# Fitting a nanobody to a DUF3310 protein

The target is a DUF3310 domain-containing protein from Jeotgalibaca porci. Its site is a mostly helical surface with a few loop residues.

Target sequence: MALVENDMINQPLHYVGEQGLEVEVVLQNFIPRYEDPYVGHRIASAIEYLLRSPLKNGQQDIEKARKNLDQALVYMEAIE

Starting nanobody: DVQLVESGGGLVQPGGSLRLSCAYSGSIFSIEDIDWYRQAPGKERELVAGISLIGPGYADSTNYADSVKGRFTISRDSAKNTVYLQMNSLKPEDTAVYYCNADVFSGYRLSDYWGQGTQVTVSS

This is the structural model for those sequences.
Amino acid sequence: MALVENDMINQPLHYVGEQGLEVEVVLQNFIPRYEDPYVGHRIASAIEYLLRSPLKNGQQDIEKARKNLDQALVYMEAIE
Amino acid sequence: DVQLVESGGGLVQPGGSLRLSCAYSGSIFSIEDIDWYRQAPGKERELVAGISLIGPGYADSTNYADSVKGRFTISRDSAKNTVYLQMNSLKPEDTAVYYCNADVFSGYRLSDYWGQGTQVTVSS
């Protein structure tokens, strides 16, 4: 199959928008504002599942994002 | 990088059972989920079951396609770096190549990796 935009073999999960914006660069710029690295990791992963959802697993990717957000919240509560 | 190897497929009569294994290796601490998919001849690959590996201190969470609920159970043995799919009460409709897939997040990049697949045939 010629998977021009989202072929996991030829173009892994680097999201490049219509204006050339790469998801990895966006996350690198904003995620370090979270002081706890685990929380930052959970948020970053959730964002990428949400962006992948229309192209791969739909609702399941939204649920994966939700699980990451739930974990972030649990850890934020624990470190208060 | 992550590598996945499926095993445990085979030929079984209707009503029988099989246990599939998905052994994972490589950058395993970056794995967030392992999912089982299946693809029957002439059909699209479909999600069967998944298990979340996220976070020490939380129980794994599992999900199942409606067509397999109550018959299939996904589990993991972290000491062996293996996820299992216990398939009970097998039906001819379960005949397919079964693949495991791992979602990996590292370096601000979400990637997924596929195994080679294992054939399950349910036939009388």

All structures and binding changes here are computed, not measured. Numbering runs sequentially along each chain, not by an antibody scheme. Each variant is made from and compared with the reference, the best design so far. Residues belong to the binder unless assigned to the target.

## 1. S52T and Y108G

S52 in CDR2 grazes target K67; Y108 in CDR3 lies against target E24, L27, Q28, I31 and A44. What is the expected outcome of S52T with Y108G?

Probably diminished binding, with no reliable pose. Removing the ring plausibly uncovers a partly hydrophobic patch, though S52T may contribute.

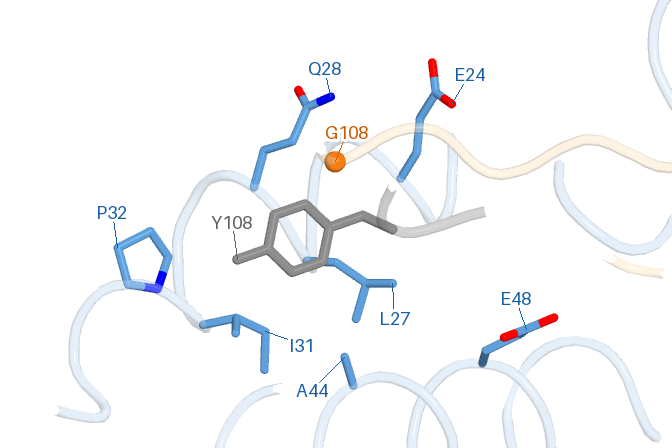
Y108G near target L27 and I31, with the old side chain gray, the new residue orange and target residues blue. These views use one predicted model apiece and draw its polar contacts as dashes; the text goes by what most predictions agree on, which may be fewer bonds.

## 2. F29V and Y108G

F29 in CDR1 makes no consistent contact, while Y108 covers target L27 and I31. Would F29V with Y108G strengthen the grip?

No, the predicted grip weakens, and the pose is uncertain. The recurring Y108G is the likely cause, although it is not isolated.

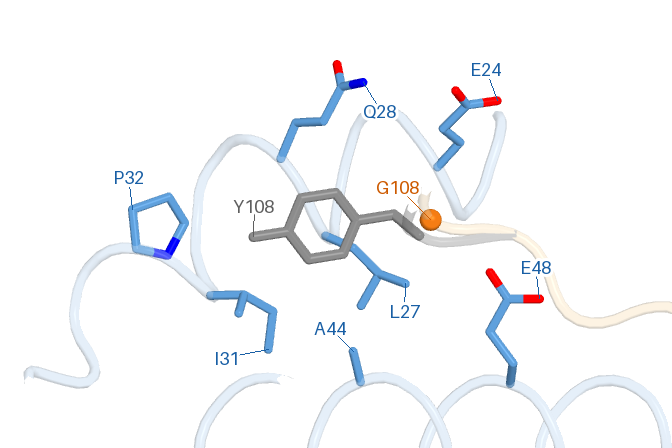
Y108G near target E24, L27, Q28 and I31.

## 3. E32W and L110P

E32 in CDR1 hydrogen-bonds to target H41, S45 and Y49 and pairs with target R42. L110 in CDR3 contacts target E48, Y49 and R52, its backbone hydrogen-bonding to that glutamate. Is E32W with L110P expected to enhance or reduce affinity?

It is expected to reduce it sharply. No dependable pose emerges. Tryptophan cannot make the salt bridge, and proline may disrupt the backbone bond.

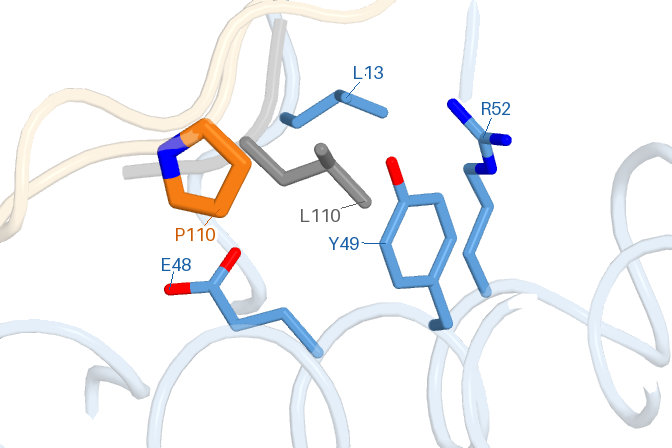
L110P, laid onto the reference pose, near target E48, Y49 and R52.

## 4. G55I and Y108F

G55 in CDR2 skims target Y38 and Q71; Y108 covers the patch around target L27. How would you characterise G55I with Y108F?

Neutral: modelled binding is about the same, and the reference stays. I55 reaches target K67, and F108 keeps tyrosine's contacts, suggesting that the hydroxyl is dispensable.

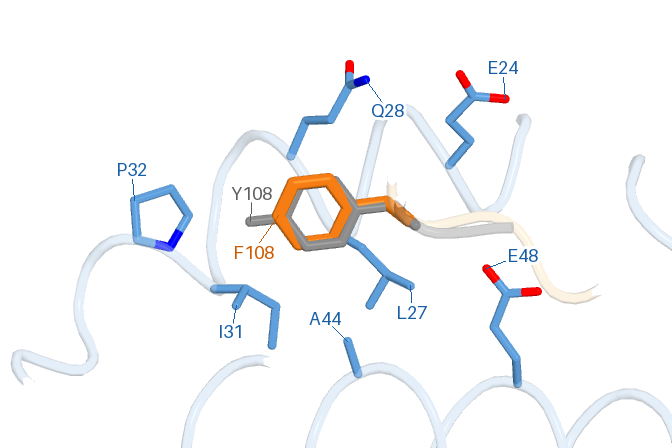
Y108F near target L27, I31 and A44.

## 5. S52R and D112K

S52 lies near target K67, and D112 in CDR3 forms a salt bridge with target K56. Does S52R with D112K cost any binding?

Yes, a large loss is predicted, without a trustworthy pose. Both mutations put positive charge near target lysines, so repulsion is likely.

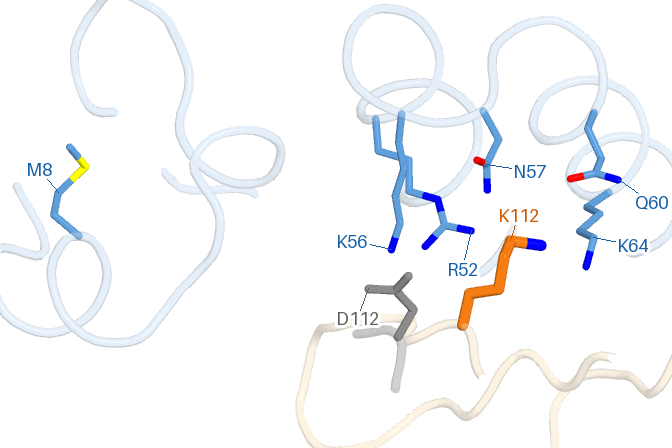
D112K near target R52 and K56.

## 6. S52D and L110F

S52 brushes target K67; L110 rests on target E48, Y49 and R52. What outcome is expected from S52D with L110F?

Probably diminished binding. D52 remains peripheral. F110 contacts target Y15, L27, A44, S45 and E48, but loses the backbone bond and target Y49 and R52. A rigid ring may fit poorly here.

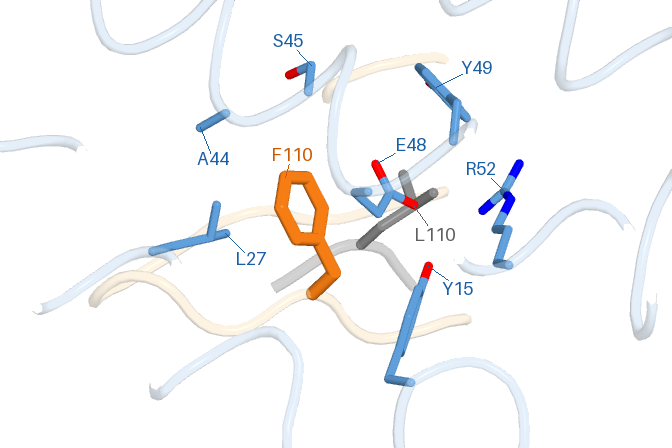
L110F near target Y15, E48 and Y49.

## 7. D35W and R109T

D35 in CDR1 hydrogen-bonds to target Q60 and pairs with target K64; R109 in CDR3 just reaches target E48. Would D35W with R109T tighten the grip?

No, it loosens the predicted grip and leaves the pose unresolved. Trading a paired acid for a bulky ring is the likelier cause.

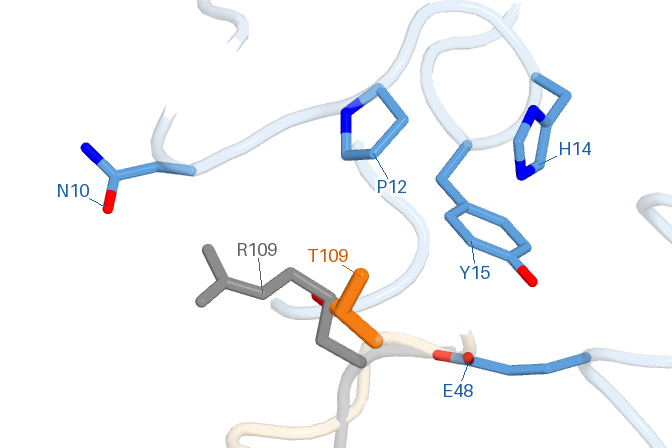
R109T near target Y15 and E48.

## 8. I54K and D103Y

I54 in CDR2 contacts target R42, N68 and Q71. D103 in CDR3 touches target Y49 and bridges target R52, K56 and K64, despite target D61 nearby. Should I54K with D103Y enhance or reduce affinity?

A steep reduction is expected, and no pose is reliable. Removing a central acid while adding a lysine probably suits this basic surface badly.

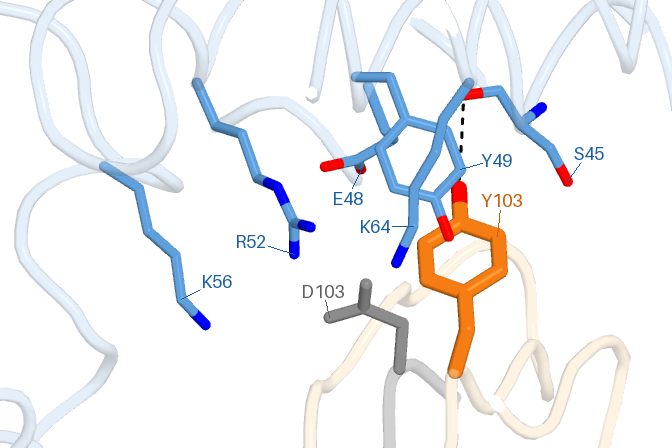
D103Y near target R52, K56 and K64.

## 9. I54L and G107E

I54 meets target R42, N68 and Q71; G107 in CDR3 grazes target E24. What is the effect of I54L with G107E?

Neutral: computed binding holds, and neither mutation is kept. L54 contacts target K67 and N68, while E107 stays marginal. Leucine seems to exchange one set of contacts for a comparable one.

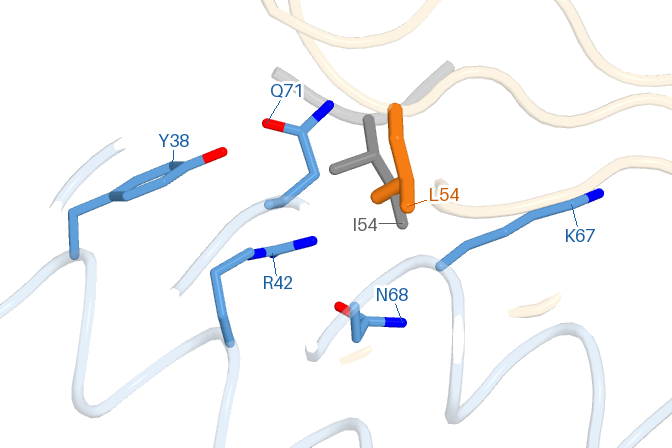
I54L near target R42, K67 and N68.

## 10. E32Y

E32 makes polar contacts with target H41, R42, S45 and Y49. Does E32Y cost anything?

Yes, predicted binding falls, and the pose becomes uncertain. This lone mutation shows that the position matters, probably because tyrosine cannot replace the carboxylate's charge and hydrogen bonds.

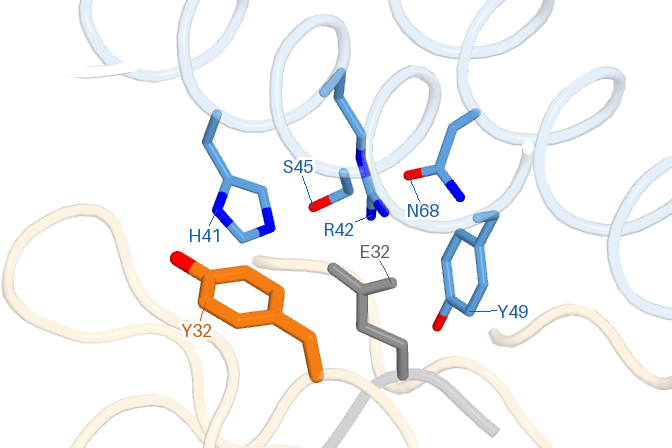
E32Y near target H41, R42 and S45.

## 11. Y58M and L110W

Y58 in CDR2 lies on target Q71 and V74, and L110 on target E48, Y49 and R52. What should we expect from Y58M with L110W?

Probably diminished binding. The binder shifts, leaving M58 on target Q71 and W110 on target S45 and E48. As with L110F, a ring at 110 may be too bulky.

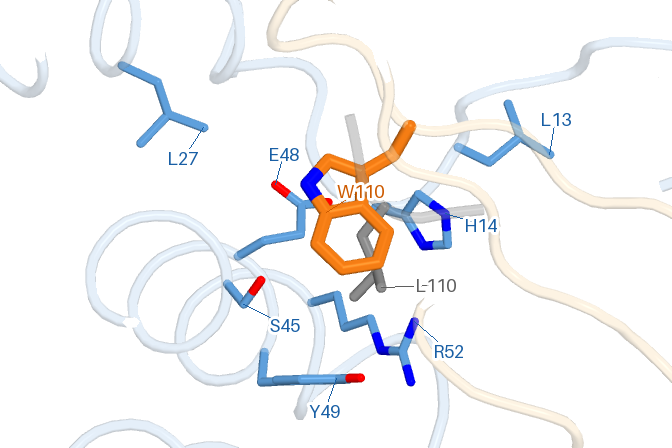
L110W near target S45, E48 and Y49.

## 12. D33E

D33 in CDR1 hydrogen-bonds to target Y49 and leans on target K64. Would D33E strengthen the grip?

No, predicted binding stays roughly level, and the starting design remains the reference. E33 still touches target K64, while D103 takes over the bond to target Y49, perhaps compensating.

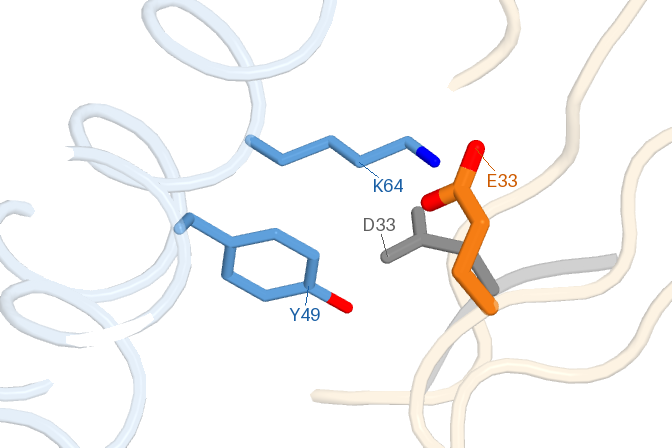
D33E near target Y49 and K64.

## 13. I54W and L110M

I54 touches target R42, N68 and Q71; L110 touches target E48, Y49 and R52. Is I54W with L110M expected to enhance or reduce affinity?

It is expected to enhance it, and this variant becomes the reference. W54 keeps isoleucine's partners, adding target K67 and a backbone hydrogen bond with target Y38. M110 loses leucine's backbone bond but settles against target Y15, S45, E48 and Y49. Tryptophan may fill spare room, while flexible methionine may fit where rings struggle; their contributions cannot be separated.

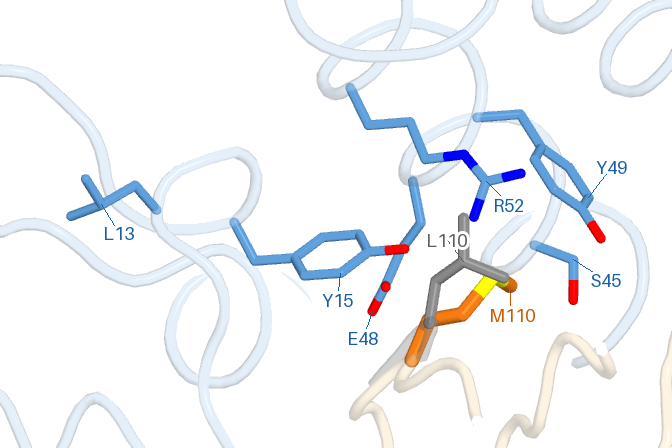
L110M near target Y15, S45, E48 and Y49.

## 14. D33G and F105D

D33 now forms a salt bridge with target K64; F105 in CDR3 sits against target H41, A44 and E48. Characterise the effect of D33G with F105D.

Strongly unfavourable: modelled binding suffers, and no clear pose remains. An acid replacing the ring beside target E48 probably loses packing and adds repulsion, while glycine gives up the salt bridge.

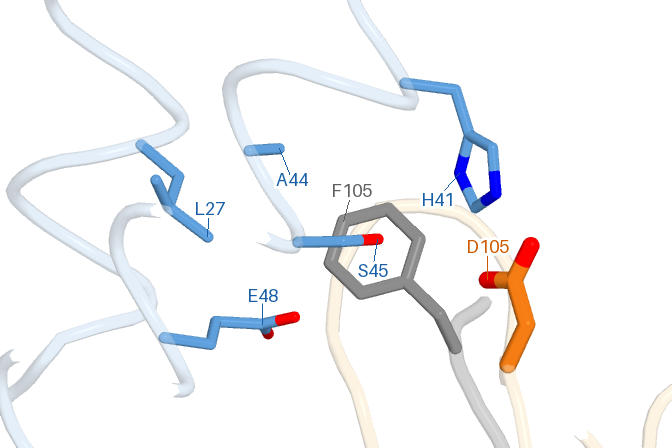
F105D near target H41, A44 and E48.

## 15. D33S

D33 pairs with target K64. Does D33S cost any binding?

No, it gains predicted binding and joins the reference. S33 hydrogen-bonds to the same lysine. With D35 and D103 already supplying charge nearby, a small neutral partner may suit it better than another acid.

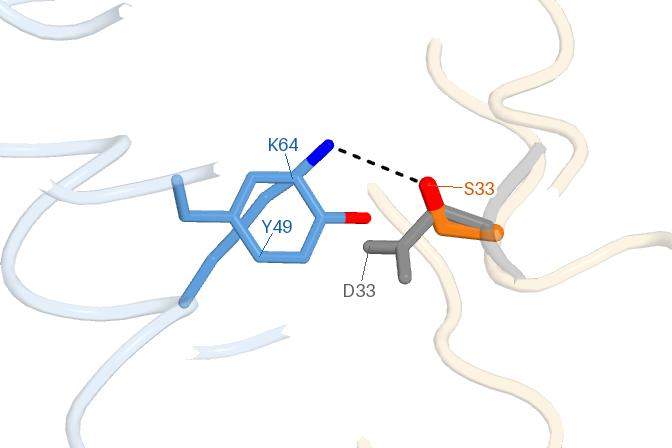
D33S near target Y49 and K64.

## 16. D35E and Y58H

D35 pairs with target K64; Y58 now only skims target Y38, Q71, V74 and Y75. What is the expected outcome of D35E with Y58H?

Probably improved binding, so both are carried forward. E35 keeps the salt bridge, and H58 nestles against target Y38 and Y75. Framework Y37 switches its hydrogen bond from target N57 to target Q60, and N63 gains one to target K67, although D103 loses target K56. Better ring packing, the longer acid or both could explain the gain.

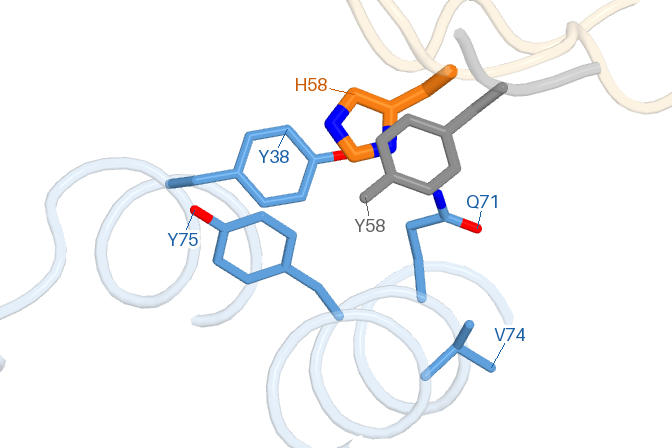
Y58H near target Y38 and Y75.

## 17. F105Y and R109Y

F105 contacts target H41, A44 and E48; R109 now pairs with target E24. Would F105Y with R109Y strengthen the grip?

No, the computed grip weakens. Y105 keeps the same partners, while Y109 contacts target Q11, P12 and Y15 and hydrogen-bonds to target E24 and E48. These additions may not repay the lost salt bridge and the lost bond between S33 and target K64.

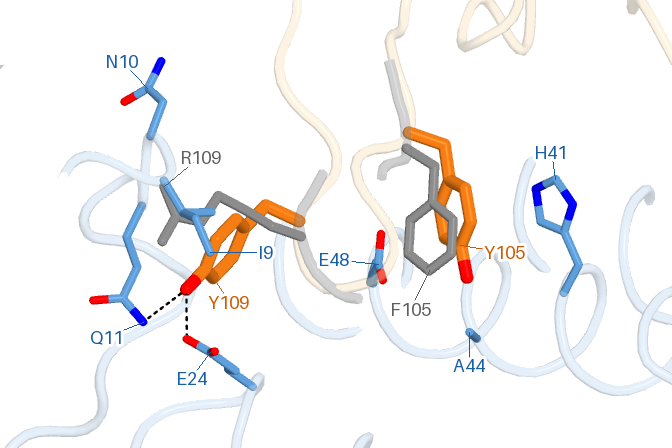
R109Y and F105Y near target Q11, E24, H41 and E48.

## 18. F105L and Y108K

F105 covers target H41, A44 and E48, and Y108 the patch around target L27. Should F105L with Y108K enhance or reduce affinity?

A large reduction is expected. The pose moves: L105 meets target S45, E48 and Y49, while K108 retains only target E24, taking over R109's salt bridge. Lost aromatic packing is the likely cause.

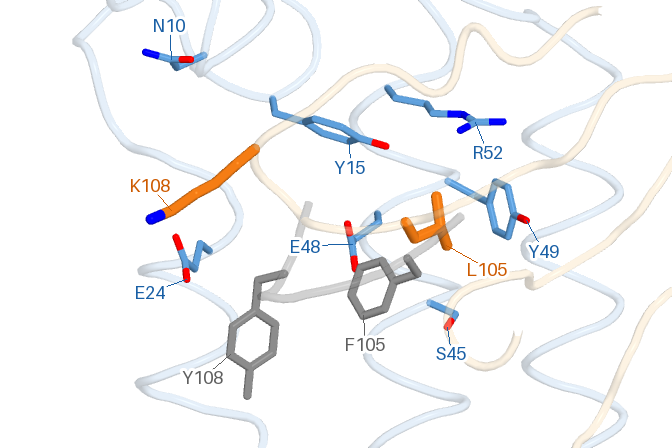
Y108K and F105L near target E24, S45 and E48, with the reference binder laid onto the new pose.

## What this target wants

The best design is variant 16, carrying D33S, D35E, I54W, Y58H and L110M. It is predicted to bind far better than the start, with a confidently modelled interface.

Final sequence: DVQLVESGGGLVQPGGSLRLSCAYSGSIFSIESIEWYRQAPGKERELVAGISLWGPGHADSTNYADSVKGRFTISRDSAKNTVYLQMNSLKPEDTAVYYCNADVFSGYRMSDYWGQGTQVTVSS

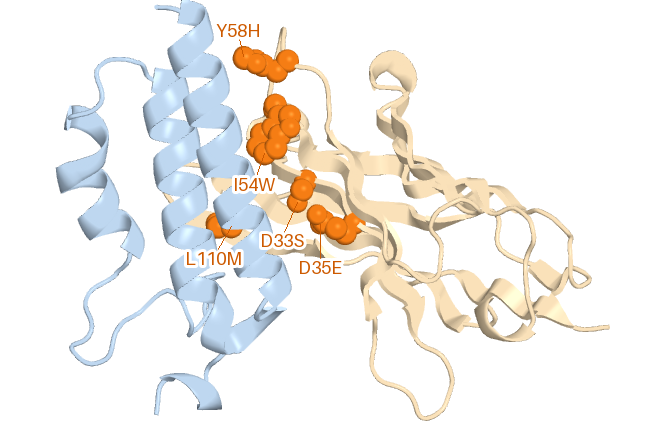
The final complex, with the target pale blue, the binder pale orange and the mutated side chains as orange spheres.

The predictions favour acids at binder positions 32, 35, 103 and 112, facing target R42, R52, K56 and K64, with a small polar serine at 33. They favour aromatic rings at 105 and 108 over the patch around target L27 and A44, and apparently arginine at 109 opposite target E24. Tryptophan at 54 with methionine at 110, and histidine at 58 with glutamate at 35, are supported only as pairs.

They argue against adding positive charge near the target's basic residues, replacing paired acids with rings, stripping the rings from 105 or 108, and putting proline or a bulky aromatic at 110.